Substitutions in a nanobody against iron sulfur cluster assembly protein 2

Target, mitochondrial iron sulfur cluster assembly protein 2: MNANDQDVGTGIVGAPACGDALKFQIRVDDKTGVIKEVKFRAFGCPAAVASSSLATTMIEGKTLEEALKIKNTEIANELNLPPVKLHCSMLAQEAIHAAVDSYLKKHNKAVEDLKK

Starting nanobody, numbered sequentially rather than by an antibody scheme: QVKLEESGGGLVQAGGSLRLSCAASGSVSSIRDVGWFRQAPGKEREFVADILSFNDEAYYADSVKGRFTIYRDNYKNTVYLQMNSLKPEDTAVYYCNAAILFELKSYWGQGTQVTVSS

Predicted starting complex, target first:
Amino acid sequence: MNANDQDVGTGIVGAPACGDALKFQIRVDDKTGVIKEVKFRAFGCPAAVASSSLATTMIEGKTLEEALKIKNTEIANELNLPPVKLHCSMLAQEAIHAAVDSYLKKHNKAVEDLKK
Amino acid sequence: QVKLEESGGGLVQAGGSLRLSCAASGSVSSIRDVGWFRQAPGKEREFVADILSFNDEAYYADSVKGRFTIYRDNYKNTVYLQMNSLKPEDTAVYYCNAAILFELKSYWGQGTQVTVSS
């Protein structure tokens, strides 16, 4: 996806000390706020790849507000992540948040503007 | 908590340059990205630029690409917006915004006025 497209949000997050990094991109229907397409790249261990892959399936077809409610614990439990790998699910949750925030910024909004 | 303080605004002639500063304090290690928005009187808030703390990658609104540069001081928790080739249309109050890791909210500065005269 082209990060410069108006309907695309891009989130890049990582933990430099442990070498994990995630890039999430979402394409959003501007009229409905529904996420139509999700792509990711993950740098790091297999748990980071698995967490990212699961996160994409959890948010595709959801609204931006629903995507912001996805928790790392849901990802970690589904994948049965050991304690030493929990940071991978946290990065996936944050990558979703960053991608949504990126889209909202392009539309002159902030995440706070989605709260009632 | 993160606190943001903008500075560097002022009056400048069209074609001129200004550099805005956004100094962050408090829990600064949690900052995911820092950006700039602007709002002119009677208009809606408009996105200007954003820079990621992870790798310093920067993103710009189409209206400022090629004229504005956002960058970060590696030693400080300060983000700069270098504004070149300023136009009267750039006149606005400029606000710094910091997004925080693992929070669903961001922090705003109080704003700095930029006025570009013809």
């Amino acid at each position: 996806m082209n990060a410069n497209d108006q309907d695309v949000g891009t989130g890049i997050v990582g933990a430099p000390a442990c070498g994990d990094a995630l890039k999430f991109q979402i394409r959003v229907d501007d009229k409905t706020g529904v996420i139509k397409e999700v792509k990711f790249r993950a740098f790091g261990c297999p748990a980071a790849v698995a967490s990212s892959s699961l996160a994409t399936t959890m948010i595709e077809g959801k609204t931006l507000e629903e995507a912001l409610k996805i928790k790392n614990t849901e990802i970690a439990n589904e994948l049965n992540l050991p304690p030493v790998k929990l940071h991978c699910s946290m990065l996936a949750q944050e990558a979703i948040h960053a991608a949504v925030d990126s889209y909202l910024k392009k539309h002159n909004k902030a995440v706070e503007d989605l709260k009632k | 908590q993160v606190k943001l303080e903008e500075s560097g605004g002022g009056l400048v002639q069209a074609g001129g340059s200004l550099r805005l500063s956004c100094a962050a304090s408090g829990s600064v290690s949690s900052i995911r990205d820092v950006g700039w928005f602007r709002q002119a009187p009677g208009k809606e808030r408009e996105f200007v630029a954003d820079i990621l703390s992870f790798n310093d990658e920067a993103y710009y609104a189409d209206s400022v690409k090629g004229r504005f540069t956002i960058y970060r001081d590696n030693y400080k928790n300060t983000v700069y917006l270098q504004m070149n080739s300023l136009k009267p249309e750039d006149t606005a109050v400029y606000y710094c915004n910091a997004a925080i890791l693992f929070e669903l909210k961001s922090y705003w500065g109080q704003g700095t006025q930029v006025t570009v005269s013809s």

All structures and binding changes here come from a model's predictions, not from measurements.

1. If you make E to Y at position 57 (CDR2) and S to R at 106 (CDR3), predicted binding drops sharply. Binder S106 hydrogen bonds to target E112, while E57 only grazes target I12. Arginine might seem a natural partner for E112, but the variant has no reliable placement to inspect. The starting design remains the template.

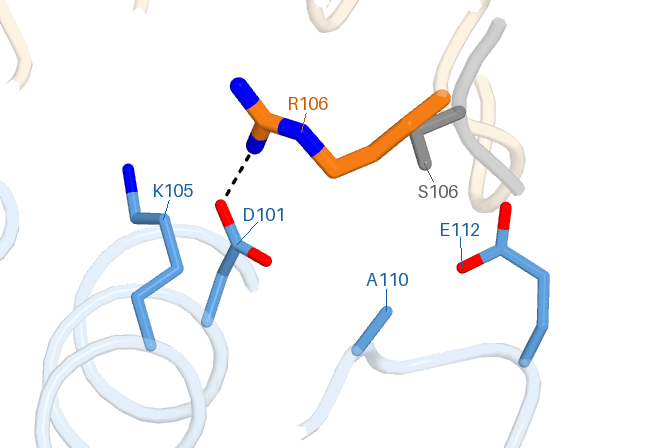
S to R at 106 near target D101, K105, A110 and E112, with the old side chain gray, the new one orange and target residues blue. In every panel, a dashed line is a polar contact in that particular model; a bond that most other predictions lack is treated as absent in the text.

2. When R to T at position 32 (CDR1) and K to L at 105 (CDR3) are introduced, the modelled complex is much weaker. Binder R32 lies against target V13, E94 and A98 and forms salt bridges with E94 and D101, whereas binder K105 hardly reaches the target. No dependable pose emerges, probably because threonine has neither arginine's reach nor its charge.

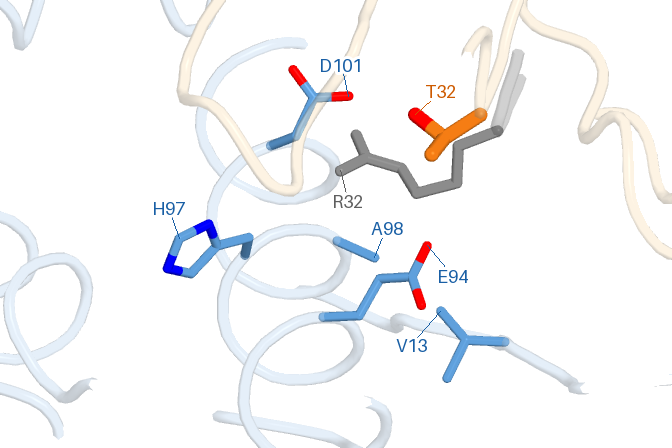
R to T at 32, with target V13, E94, A98 and D101.

3. Given N to W at position 55 (CDR2) and L to R at 101 (CDR3), the model would expect essentially unaltered binding. Binder W55 packs against target I12, A21 and F43, where asparagine only brushed I12. R101 keeps leucine's contact with target E94, adding a salt bridge to it and a hydrogen bond to the G14 backbone. However, binder R32 loses its own E94 bridge, so the arginines may be competing. Neither substitution is kept.

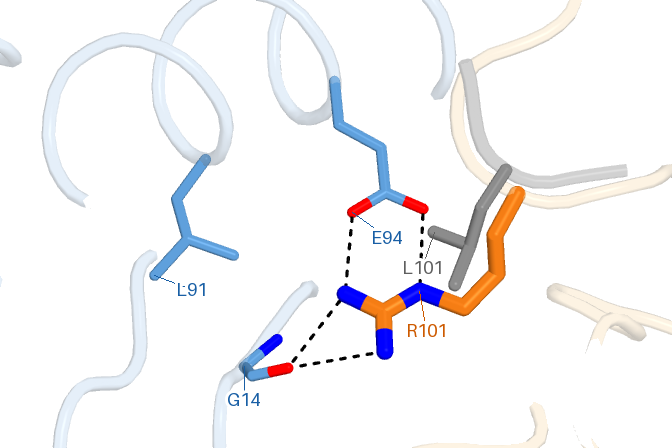
L to R at 101, with target G14, L91 and E94.

4. The variant with E to V at position 57 and L to F at 104 (CDR3) is predicted to be better able to bind. Binder L104 touches target L68, H97 and V111, while F104 settles on Q93, E94 and H97, plausibly because a flat ring suits that helix face. V57 makes no lasting contact, though removing a charge could also help. This becomes the template.

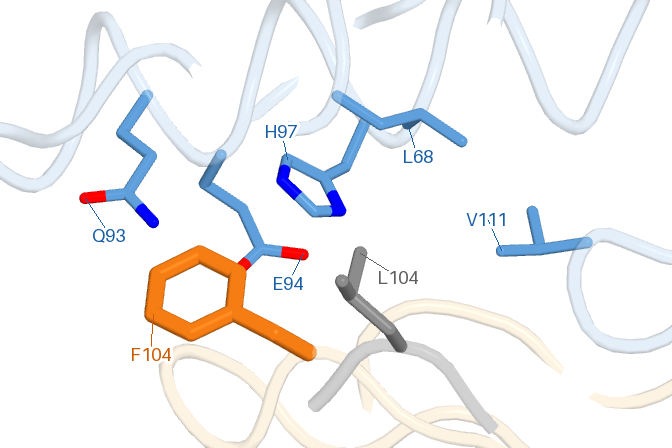
L to F at 104, with target L68, Q93, E94, H97 and V111.

5. If you make S to V at position 53 (CDR2) and F to L at 104, expected binding falls steeply, and the model cannot place the binder convincingly. The ring against target Q93, E94 and H97 is gone. Yet the starting design manages with leucine there, so a branched valine at the noncontacting position 53 may also disturb CDR2.

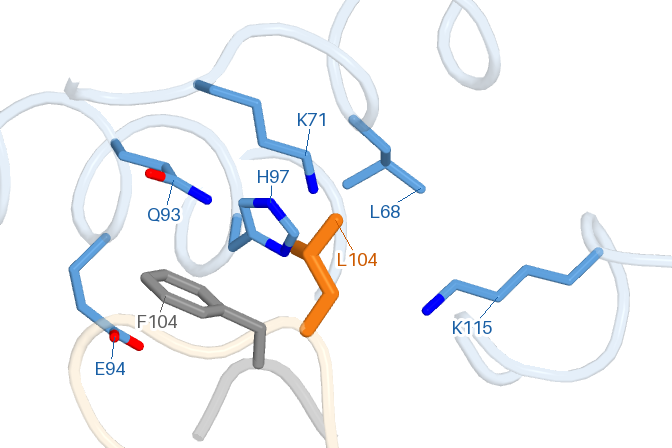
F to L at 104, overlaid on the template's pose, with target Q93, E94 and H97.

6. When L to W at position 52 (CDR2) and S to L at 106 are introduced, the predicted complex is tighter. Binder W52 trades leucine's contact with target I12 for G11 and A98, small residues that probably leave room for an indole. L106 gives up serine's hydrogen bond to target E112 and packs against V111 and E112. The framework gains contacts too, binder F37 with target N108 and K109, and binder W108 with A110. Both substitutions enter the template, their separate contributions unknown.

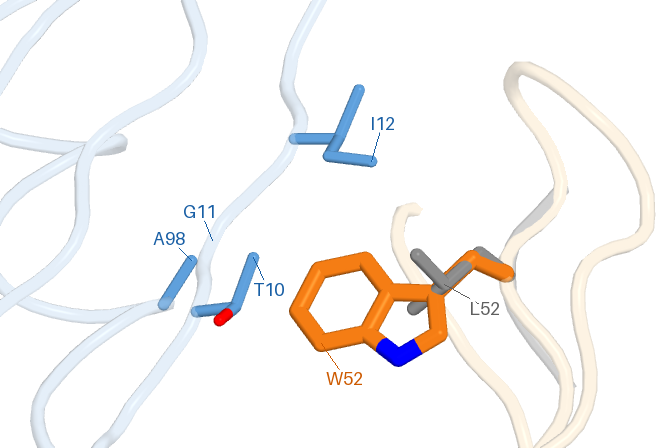
L to W at 52, with target T10, G11, I12 and A98.

7. Given R to Q at position 32, F to L at 54 (CDR2) and L to Y at 101, the model would expect greatly diminished binding. Glutamine cannot replace the salt bridges to target E94 and D101. Leucine offers less surface than the ring covering target I12, G14 and A21, and tyrosine adds bulk beside E94. Without a trustworthy pose, any of the three could be responsible.

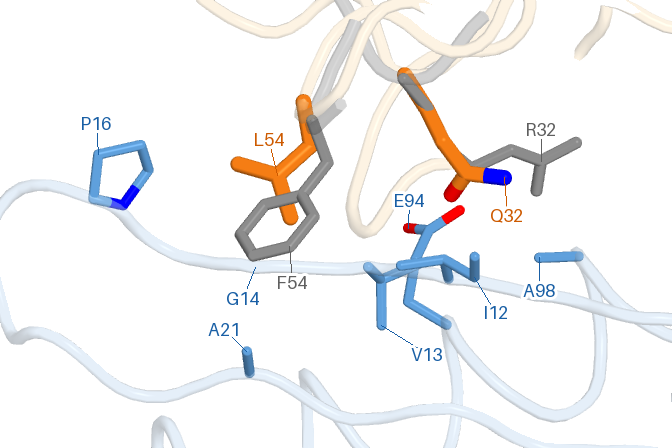
R to Q at 32 and F to L at 54, overlaid on the template's pose, with target I12, G14, A21, E94 and A98.

8. The variant with V to E at position 57 and E to H at 103 (CDR3) is predicted to be far less able to bind, and finds no settled placement. In the template, V57 has no regular target contact and E103 only skims target E94, so the contacts don't explain the loss.

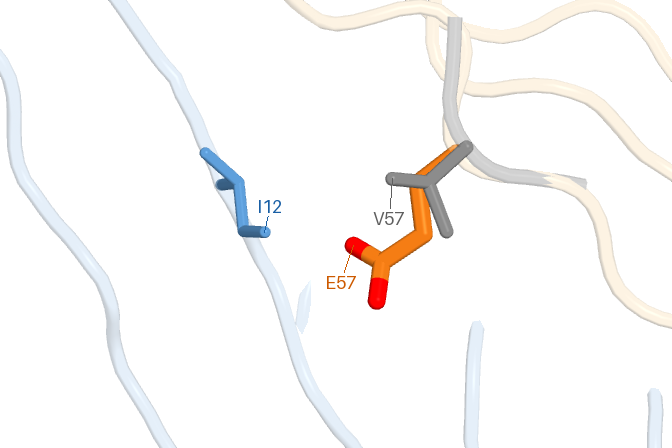
V to E at 57, overlaid on the template's pose, with target I12.

9. If you make F to I at position 54 and I to R at 100 (CDR3), predicted binding goes far down. Binder I54 touches target I12 and V13 but misses G14 and A21, suggesting that this strand surface prefers a broad ring. I100 only grazes target E94, and R100 finds no steady partner for its charge.

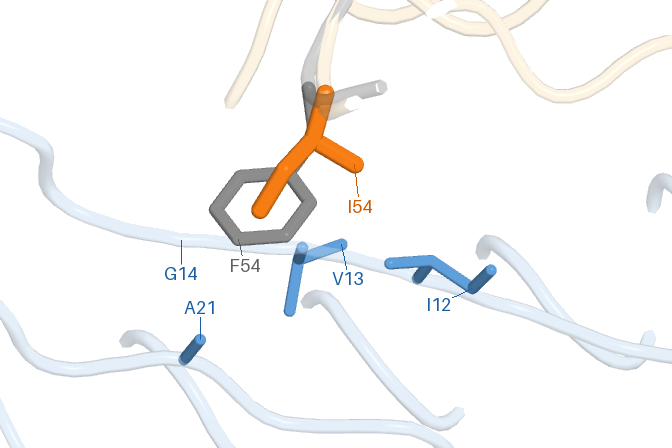
F to I at 54, with target I12, V13, G14 and A21.

10. When Y to N at position 59 (CDR2), L to R at 101 and F to L at 102 (CDR3) are introduced, the modelled complex is much weaker. Binder F102 packs against target M90, L91 and E94, with a backbone hydrogen bond to E94. L102 touches only Q93 and E94, and the pose shifts. R101 again gains a salt bridge to E94 as binder R32 loses its own, this time along with its packing against V13 and E94. Position 59 makes no steady contact either way. Since variant 3 tolerates R101, the lost ring is a likelier cause.

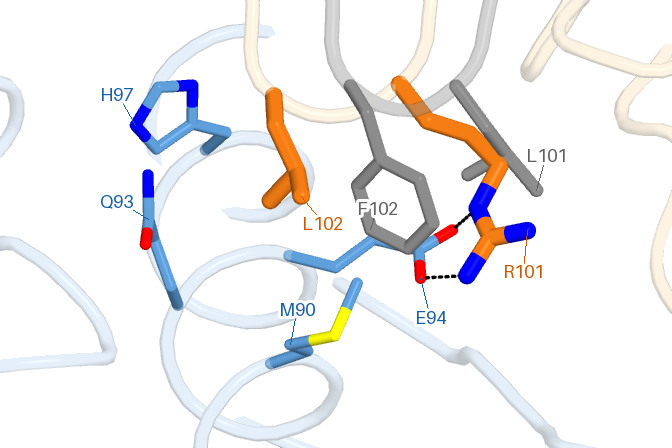
F to L at 102 and L to R at 101, with the template overlaid on the new pose beside target M90, Q93, E94 and H97.

11. Given R to S at position 32 and F to L at 104, the model would expect severely diminished binding. The pair removes both the salt bridges to target E94 and D101 and the ring against Q93, E94 and H97, leaving no credible pose. Every replacement of binder R32 fares badly, though always alongside other substitutions.

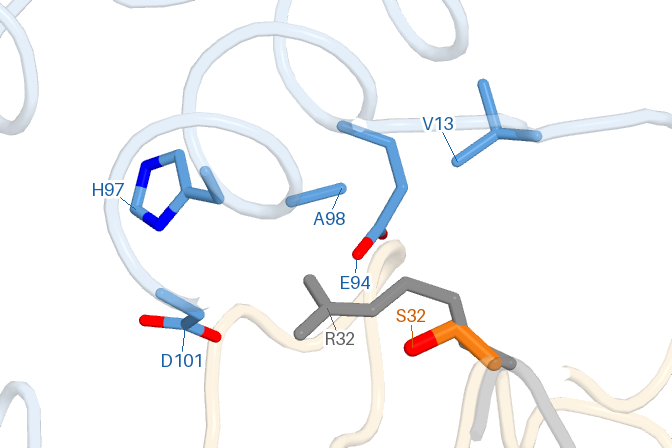
R to S at 32, overlaid on the template's pose, with target V13, E94, A98 and D101.

12. The variant with D to S at position 50 (CDR2), F to L at 102 and L to F at 106 is predicted to be much less able to bind. Serine cannot keep binder D50's salt bridge to target K105, the ring against M90 and L91 is removed, and F106 may crowd V111 and E112. These are inferences from the template, as the variant's placement is uncertain.

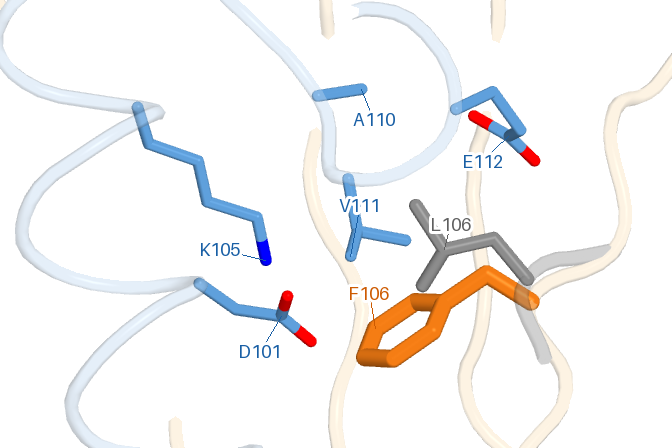
L to F at 106, overlaid on the template's pose, with target A110, V111 and E112.

13. If you make D to E at position 33 (CDR1) and I to H at 100, expected binding plunges, with no reliable pose. Binder D33 forms a salt bridge with target K105, and glutamate's extra carbon may misplace the charge. Alternatively, I100, also replaced in variant 9, may support the CDR3 loop despite hardly meeting the target.

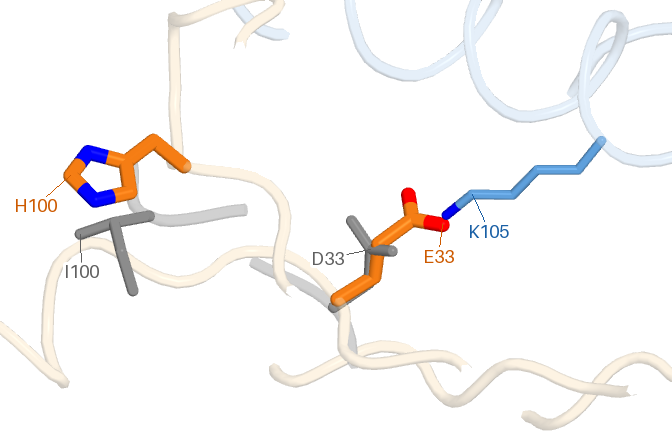
D to E at 33 and I to H at 100, overlaid on the template's pose, with target K105.

14. When L to G at position 101 and L to A at 106 are introduced, the predicted complex is far weaker and its arrangement unclear. Binder L101 rests against target E94, and L106 against V111 and E112. Trimming both probably strips away packing, and glycine may also loosen CDR3.

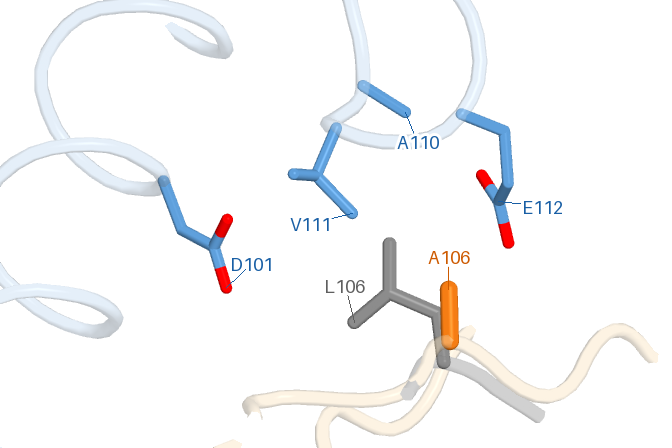
L to A at 106, overlaid on the template's pose, with target A110, V111 and E112.

15. Given F to I at position 102 and F to H at 104, the model would expect greatly diminished binding. In the template, these two rings cover target M90, L91, Q93, E94 and H97. Isoleucine lacks a flat face and histidine is smaller and more polar, which may be why no convincing pose is found.

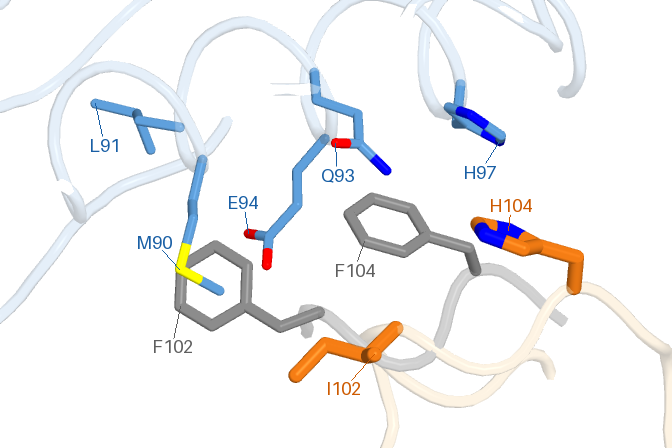
F to H at 104 and F to I at 102, with target M90, L91, Q93, E94 and H97.

16. The variant with V to M at position 34 (CDR1), E to H at 103 and K to R at 105 is predicted to be better able to bind. Binder positions 34 and 105 have no steady target contact before or after, and 103 still only brushes target E94, so contacts don't explain the gain. H103 is tolerated here, which casts suspicion on the restored E57 in variant 8. All three substitutions are kept.

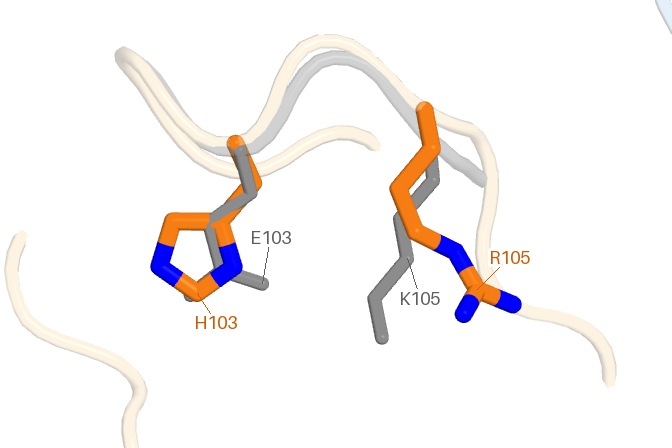
E to H at 103 and K to R at 105, with no target residue near enough to draw.

Variant 16 is the best overall, combining the substitutions from variants 4, 6 and 16. Its modelled interface is confident, and its predicted binding is far better than the starting design's.

Final nanobody: QVKLEESGGGLVQAGGSLRLSCAASGSVSSIRDMGWFRQAPGKEREFVADIWSFNDVAYYADSVKGRFTIYRDNYKNTVYLQMNSLKPEDTAVYYCNAAILFHFRLYWGQGTQVTVSS

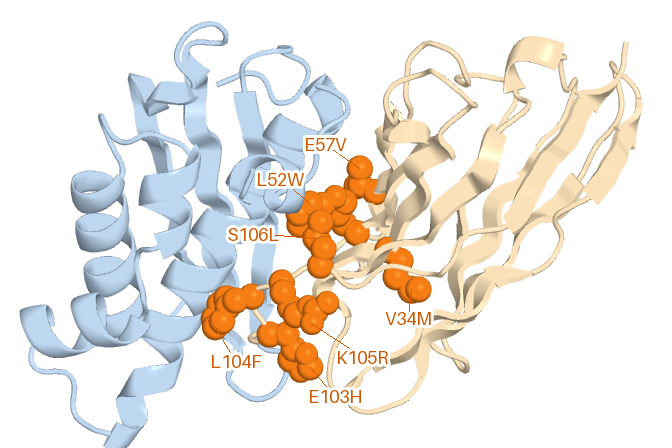
The final complex, with the target pale blue, the binder pale orange and side chains that differ from the start as orange spheres.

For this target, the predictions favor a long, positive side chain at binder position 32, bridging target E94 and D101, and aspartates at 33 and 50, pairing with target K105. They favor phenylalanines at 102 and 104 against the helix from M90 to H97, phenylalanine at 54 over I12, G14 and A21, and tryptophan at 52 against G11 and A98. Leucine suits both 101, beside E94, and 106, beside V111. Binder framework residues F37, R45, F47 and W108 complete the interface along target K105 to D113.

The predictions argue against removing the charge at binder 32, shrinking the aromatic rings, trimming the leucines, replacing I100 or restoring glutamate at 57. A second arginine aimed at target E94 shows no predicted benefit. Because every variant combines substitutions, these preferences for individual positions remain inferences.